The starting design is a 64-residue helical minibinder set against a histidine kinase from Gammaproteobacteria. All structures here are computed, and every statement about binding comes from a prediction rather than an experiment.

Target: MTKVVLYDWQPGFNKVALNRLLRNQANYSLASAKQAVDSLLEGKSLEIVVDSAYRPKAFLNDAISLGAVGKIITREQNEQLAEIRTLVAKMLETEAARLSQVKEIELV

Starting binder: SMEEIERIVARALRLPPSERLAYLVRVRARAPPSMRDFLVEVYIEVMGGPGKAREFYRAVRRSQ

Computed backbone of the complex, before any changes:
């Protein structure tokens, strides 16, 4: 599924209008929309699943016009990102094990 | 290519955490468009915690 990701905002960001956009175009409840907008203001990313009833590009453009900053992630990109997450997780585990071995050998 | 991403992740992991943002932003600047979204994901996953996407894209804006 295609996702809209909002990860920042600019001066003049209209949080009330974004709350309304989420409720009207992405099936958010009032509580969920408030939590989402608050999370974005706190610097967290917001992943929005936009169903076939509303085009993801139109949603993103509306959000940008309100001062949000974001991008679209296609279904194909989501699959590739999942592979990258798995790869990085494995490499972090390998690197942690390597550093533990090096630390054990060093006599300080 | 996943092989190229693997090499980039390995290099980032050998860097001190404080140098990883600048490194990955620099790699992104030279990367083909098809890889650019993946480099922010590398940063998010390598560093962990909230706000890493915002941090990365703000650094990209500053580098332009």
């Amino acid at each position: 599924m295609t996702k809209v990701v909002l990860y920042d905002w600019q001066p003049g960001f209209n949080k009330v209008a974004l709350n309304r956009l989420l409720r009207n175009q992405a099936n958010y409840s009032l509580a969920s929309a408030k939590q989402a907008v608050d999370s974005l203001l706190e610097g967290k990313s917001l992943e929005i699943v936009v169903d076939s009833a509303y085009r993801p590009k139109a949603f993103l453009n509306d959000a940008i016009s309100l001062g949000a900053v974001g991008k679209i992630i296609t279904r194909e990109q989501n699959e590739q990102l999942a592979e990258i997450r798995t790869l990085v997780a494995k490499m972090l585990e390998t690197e942690a094990a390597r550093l533990s071995q090096v630390k054990e050998i060093e006599l300080v | 290519s996943m092989e190229e991403i693997e090499r980039i992740v390995a290099r980032a992991l050998r860097l001190p955490p404080s140098e990883r943002l600048a490194y990955l932003v620099r790699v992104r600047a030279r990367a083909p468009p098809s890889m650019r979204d993946f480099l922010v994901e590398v940063y998010i996953e390598v560093m962990g915690g909230p706000g890493k996407a915002r941090e990365f894209y703000r650094a990209v804006r500053r580098s332009q």

The binder's first and third helices lie along a helical stretch of the target, from Q80 to E95, where the nonpolar L81, I84, L87, V88, M91 and L92 surround a charged R85. Its fourth helix reaches a second patch around the target's Y7, D8, G43 and K71. Each variant makes one or two swaps in the template, meaning the best design so far, and is compared with it.

## L13G and E45T

In the binder's first helix, L13 rests against the target's M91, L92 and E95. In the third, E45 touches the target's V88 and forms a salt bridge with R85. Do L13G and E45T together cost us anything in predicted binding?

Yes, a great deal, and the variant has no reliable placement on the target. Glycine removes a nonpolar side chain and tends to loosen a helix, while threonine is short and uncharged. Either could be responsible. The starting design remains the template.

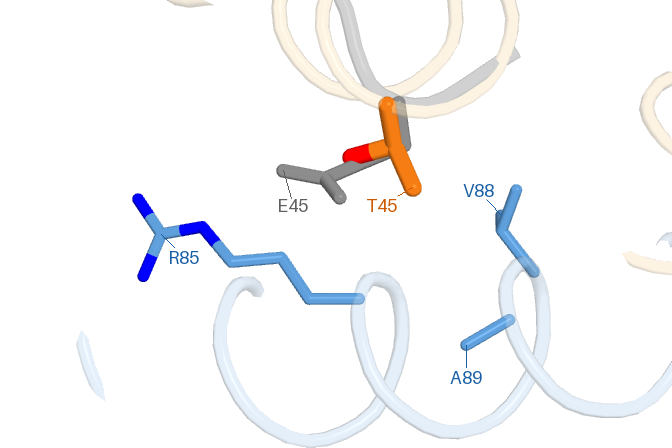
E45T near the target's R85, V88 and A89, with the old side chain gray, the new one orange and target residues blue. Only one of the repeated predictions is pictured each time, with dashes for its possible hydrogen bonds; only those that persist from model to model count as bonds in the text.

## V42S

The binder's V42, in the third helix, only grazes the target's I84. If V42S were made, would modelled binding suffer?

Yes, it would. Serine brushes the target's I84 and V88, and the salt bridge from binder E45 to target R85 disappears. Valine may support the packing around it in a way a small polar residue cannot. We keep it.

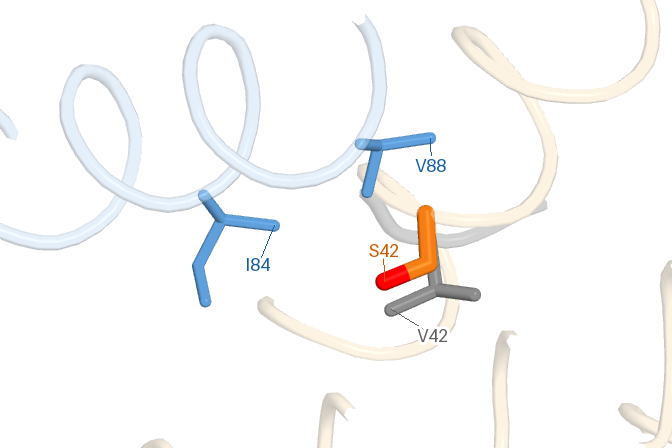
V42S beside the target's I84 and V88.

## D37Y and E41W

Also in the third helix, D37 lightly touches the target's K71, Q77 and L81, while E41 lies against L81 and pairs with R85. Is a variant with D37Y and E41W predicted to bind more strongly?

No, it appears far weaker, with no dependable bound structure. Two acids near positive target residues have become bulky aromatics, so lost charge pairing and crowding are both plausible causes. Neither swap is kept.

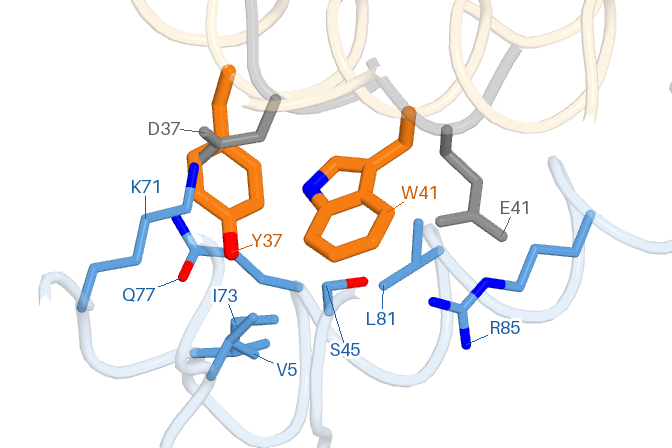
E41W and D37Y among target residues including K71, Q77, L81 and R85.

## E6F and E41Y

The binder's E6 lies across the target's L87 and M91 from the first helix, and E41 is again the partner of the target's L81 and R85. Does combining E6F with E41Y carry a predicted cost?

Yes, some binding is lost in the model. F6 touches the same residues as before, but Y41 meets the target's I73 and L81 and gives up the salt bridge to R85. Binder L13 also loses target E95, and binder R61 loses its bridge to target D8. The missing charge pairs may explain the decline, though the two swaps cannot be separated. The template stands.

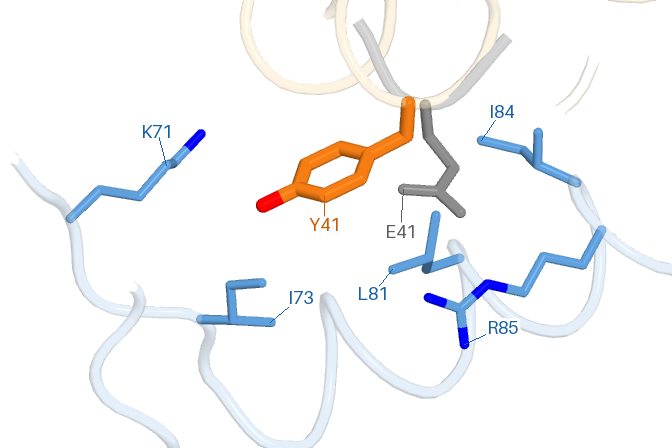
E41Y with the target's K71, I73, L81, I84 and R85.

## L13M

This variant changes only the binder's L13, the neighbor of the target's M91, L92 and E95. If L13M were made, would predicted binding suffer?

Yes, severely. Methionine contacts the target's V88, M91 and L92, and the rest of the first helix changes partners. The binder's E6 and V9 both leave target M91, V9 gains I84 and L87, and binder M2 trades L87 for Q80. This suggests that leucine's branched shape sets the helix's position in a way flexible methionine does not. Leucine stays.

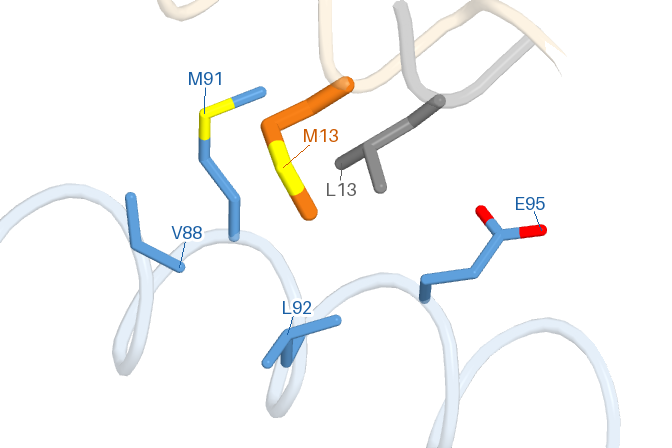
L13M beside the target's V88, M91, L92 and E95.

## E6D

E6D keeps the charge of the binder side chain lying on the target's L87 and M91, but shortens it by one carbon. Is this variant predicted to bind more strongly?

No, it appears much weaker, and its position on the target is uncertain. Glutamate can probably lay its carbon stem on these nonpolar residues while holding its charge clear. Aspartate brings the charge closer and is less suited to a helix. E6 is retained.

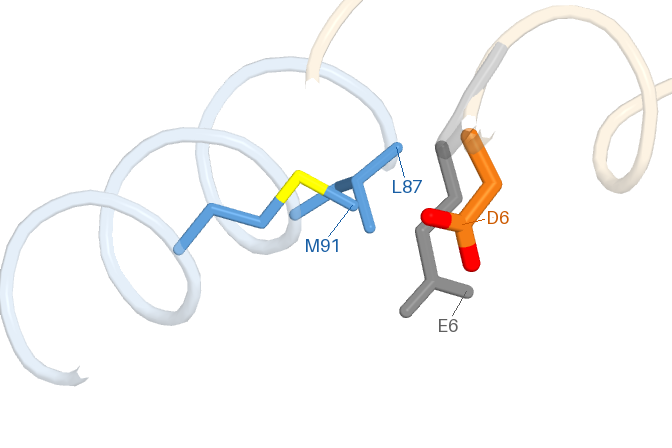
E6D next to the target's L87 and M91.

## F38P

Near the start of the binder's third helix, F38 presses its ring against the target's Q80, L81 and I84. Does F38P cost us anything in computed binding?

No, it is predicted to gain binding. Proline contacts only the target's I84, and binder L13 loses target E95, so the contacts do not explain the gain. Proline can be accommodated in a helix's first turn, and perhaps its compact ring lets this one settle more comfortably. The F38P variant becomes the template.

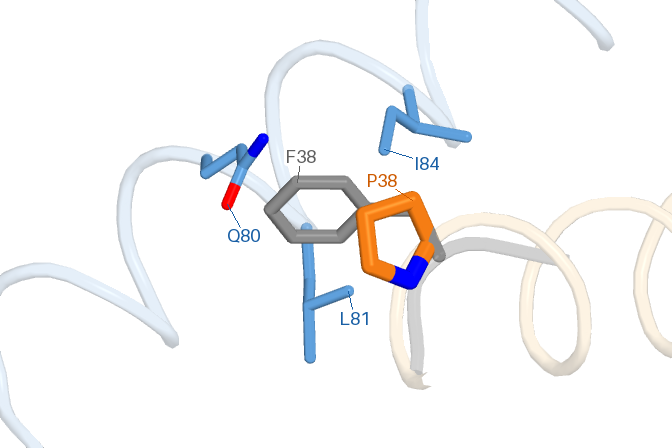
F38P with the target's Q80, L81 and I84.

## I5F

The binder's I5 meets the target's I84 from the first helix. If I5F were made, would binding be expected to suffer?

Yes, and by a wide margin. Phenylalanine makes no consistent contact with the target. Although it is nonpolar too, its broad ring probably cannot fit where isoleucine does. We leave I5 in place.

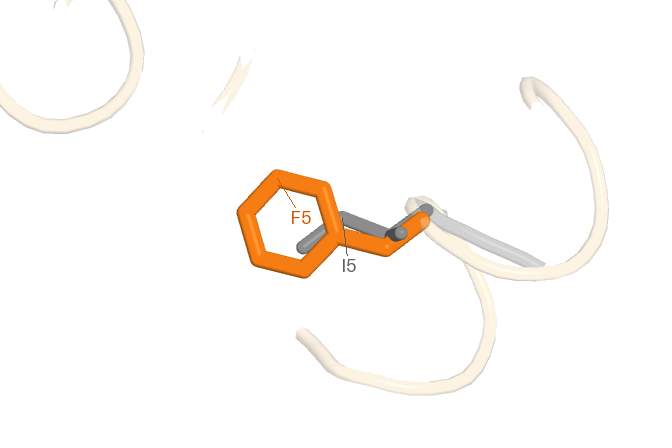
I5F, with the old binder overlaid on the new pose and no target residue near enough to draw.

## E6L

E6L puts a nonpolar side chain where the binder's glutamate touches the target's L87 and M91. Is this variant predicted to bind more strongly?

No, it appears weaker. Leucine keeps both contacts, and binder L13 picks up target L92, so the contacts offer no clear reason. The position may be partly exposed, suiting a long stem with a polar tip. That would fit the declines with aspartate and, less directly, with phenylalanine. Glutamate stays.

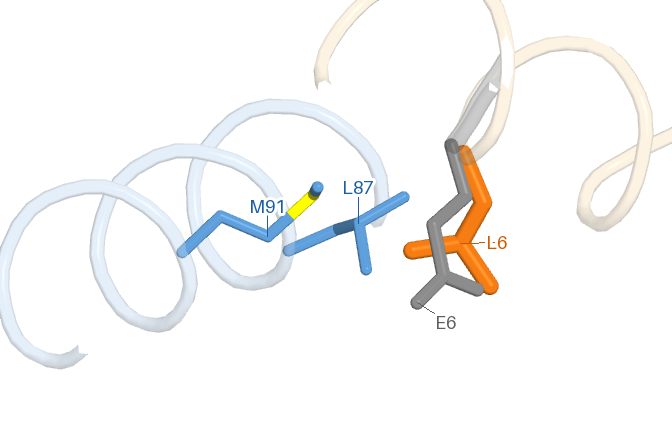
E6L against the target's L87 and M91.

## V27E and E45Q

V27, in the binder's second helix, has no regular contact with the target. Binder E45 lies against the target's R85 and V88, though without a salt bridge in this template. Do V27E and E45Q together cost any predicted binding?

No, modelled binding improves. E27 stays clear of the target, and Q45 touches the same two residues. Glutamine preserves the reach of glutamate, which may matter more here than charge, while E27 could act through the binder's fold or overall charge. Neither can take the credit alone, and both join P38 in the template.

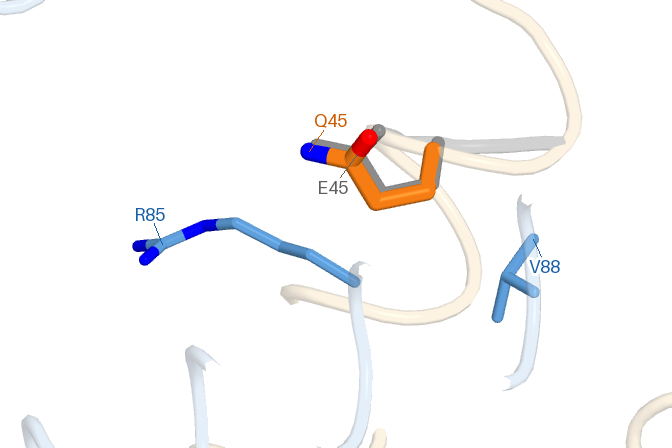
E45Q beside the target's R85 and V88.

## V9I

The binder's V9 sits against the target's V88 and M91, midway along the first helix. If V9I added a carbon there, would predicted binding suffer?

No, it would hold about steady. Isoleucine also reaches the target's L87, while binder M2 loses that residue and binder P38 gains target Q80. There seems to be room for a slightly larger branched residue, but no clear reward. The template keeps valine.

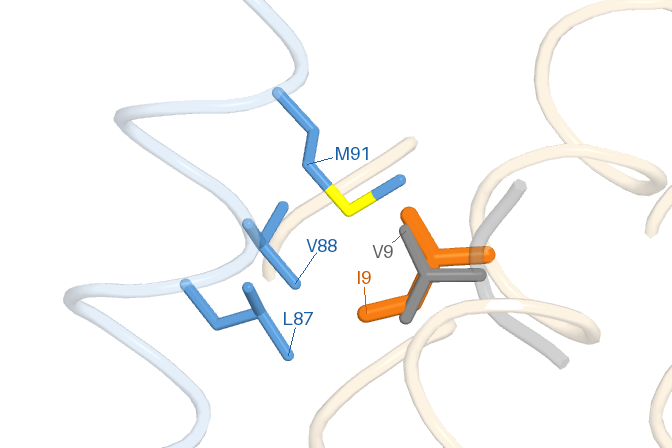
V9I with the target's L87, V88 and M91.

## A53L

In the binder's fourth helix, A53 makes only glancing contact with the target's Y7 and S45. Is the A53L variant predicted to bind more strongly?

No, it appears far weaker and finds no convincing placement. The space beside alanine is probably too tight for leucine, which could push the helix off this patch. A light contact need not mean room to grow, and A53 remains.

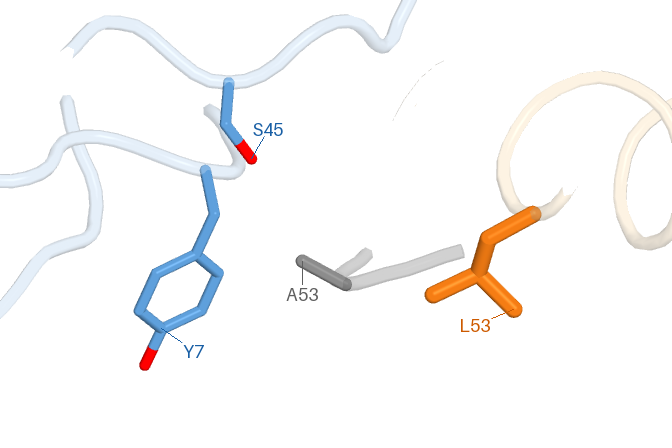
A53L near the target's Y7 and S45, with the variant overlaid on the earlier design's pose.

## P38H and Y57L

The binder's P38 touches the target's I84. In the fourth helix, Y57 rests on the target's Y7 and K71 and hydrogen-bonds to the latter. Do P38H and Y57L cost us anything in the prediction?

Yes, much of the modelled binding is lost, and no trustworthy complex emerges. Leucine offers neither tyrosine's flat ring nor its hydroxyl, and histidine returns an aromatic ring to position 38. Either might contribute, and both are dropped.

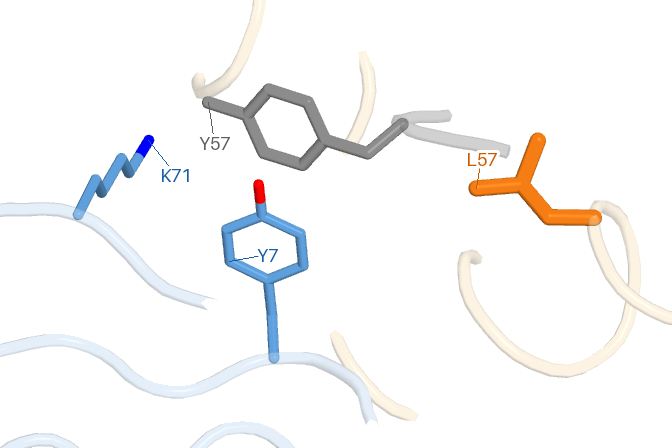
Y57L near the target's Y7 and K71, with the variant overlaid on the earlier design's pose.

## P38K and R61E

Besides P38, on the target's I84, this variant changes the binder's R61, which now only skims the target's D8 and V69 from the fourth helix. If P38K and R61E were made, would predicted binding suffer?

No, it would stay about level. Lysine contacts the target's Q80 and I84, presumably using its carbon stem, and E61 has no lasting target contact. Unless the effects cancel, neither proline at 38 nor a positive charge at 61 seems essential. The template is unchanged.

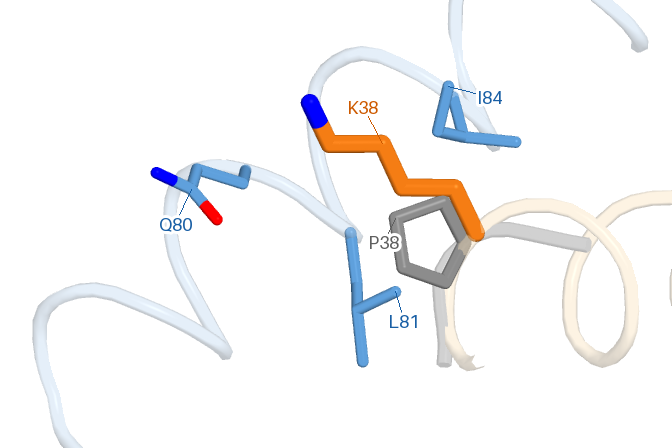
P38K beside the target's Q80, L81 and I84.

## D37M

In this template, the binder's D37 forms a salt bridge with the target's K71 and a hydrogen bond with Q77. Is the D37M variant predicted to bind more strongly?

No, it appears comparable. Methionine exchanges those polar bonds for packing against the target's I73, Q77 and L81. This mixed surface seems to accept either kind of partner. With nothing gained, aspartate stays.

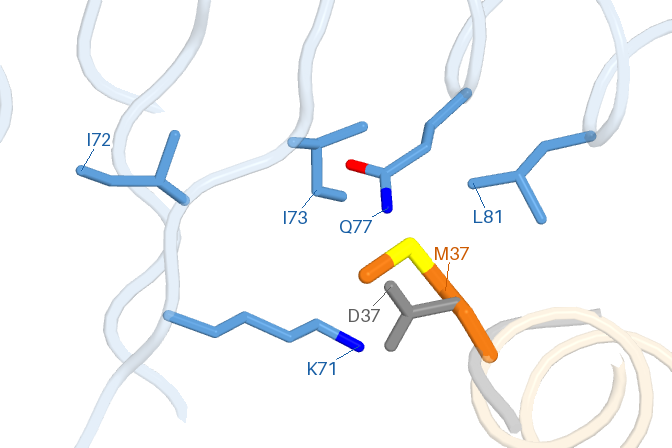
D37M among target residues including K71, I73, Q77 and L81.

## L13Q and R58Y

The binder's L13 now rests on the target's M91, and R58, in the fourth helix, forms a salt bridge with the target's D8. Does pairing L13Q with R58Y cost any computed binding?

Yes, the predicted loss is large, and the binder has no reliable position. Glutamine puts a polar group at a nonpolar contact, while tyrosine removes a charge pair. Both patches may be weakened at once, so neither swap can be singled out. The template stands.

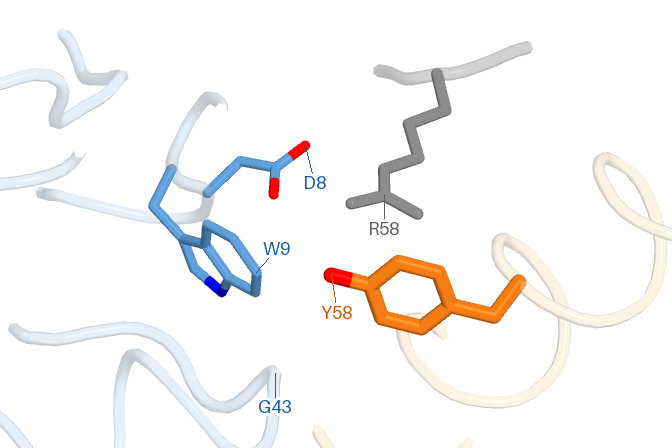
R58Y near the target's D8, W9 and G43, with the variant overlaid on the earlier design's pose.

## V9A and R54E

The binder's V9 touches the target's V88 and M91, and its R54 lies against the target's D8 and G43. If V9A and R54E were made, would modelled binding suffer?

Yes, badly. A9 keeps only target M91, and E54 only target G43. Binder R58 loses its bridge to D8, and binder M2 and P50 leave the target's L87 and K44. New contacts from binder L13 and D37 to target L92 and K71 do not compensate. Reduced packing and repulsion from the target's D8 are both plausible causes, and neither swap is kept.

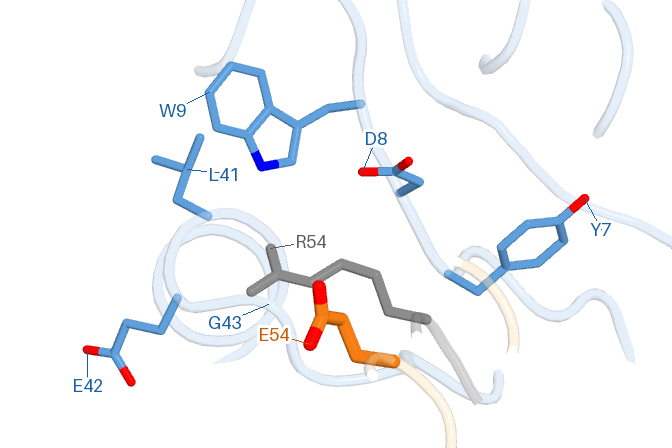
R54E among target residues including Y7, D8, E42 and G43.

## What the target favors

The best design carries V27E, F38P and E45Q. It is predicted to bind far better than the start, with a confidently modelled interface.

Final binder: SMEEIERIVARALRLPPSERLAYLVRERARAPPSMRDPLVEVYIQVMGGPGKAREFYRAVRRSQ

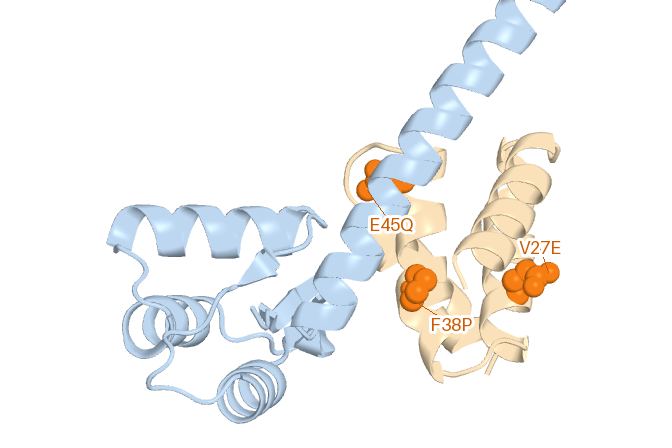
The final complex, with the target pale blue, the binder pale orange and side chains that differ from the start as orange spheres.

Along the target's I84 to M91, the predictions favor closely fitted nonpolar residues on the binder's first helix: isoleucine at 5, valine or isoleucine at 9 and leucine at 13, with M2 alongside. At 6 they prefer glutamate to a shorter acid or leucine.

On the binder's third helix they favor proline over phenylalanine at 38, with lysine apparently tolerated, and valine over serine at 42. Position 37 accepts aspartate or methionine. The best model places E41 and Q45 against the target's R85, though these positions were only changed in paired swaps.

At the second patch, the predictions favor a small residue at binder position 53. Evidence from paired swaps also supports keeping R54 and R58 beside the target's D8, and Y57 against its Y7 and K71. They discourage added bulk at 5 and 53, aromatics in place of E41, and an acid at 54 facing D8. Even seemingly mild swaps such as L13M and E6D carry large predicted costs on this surface.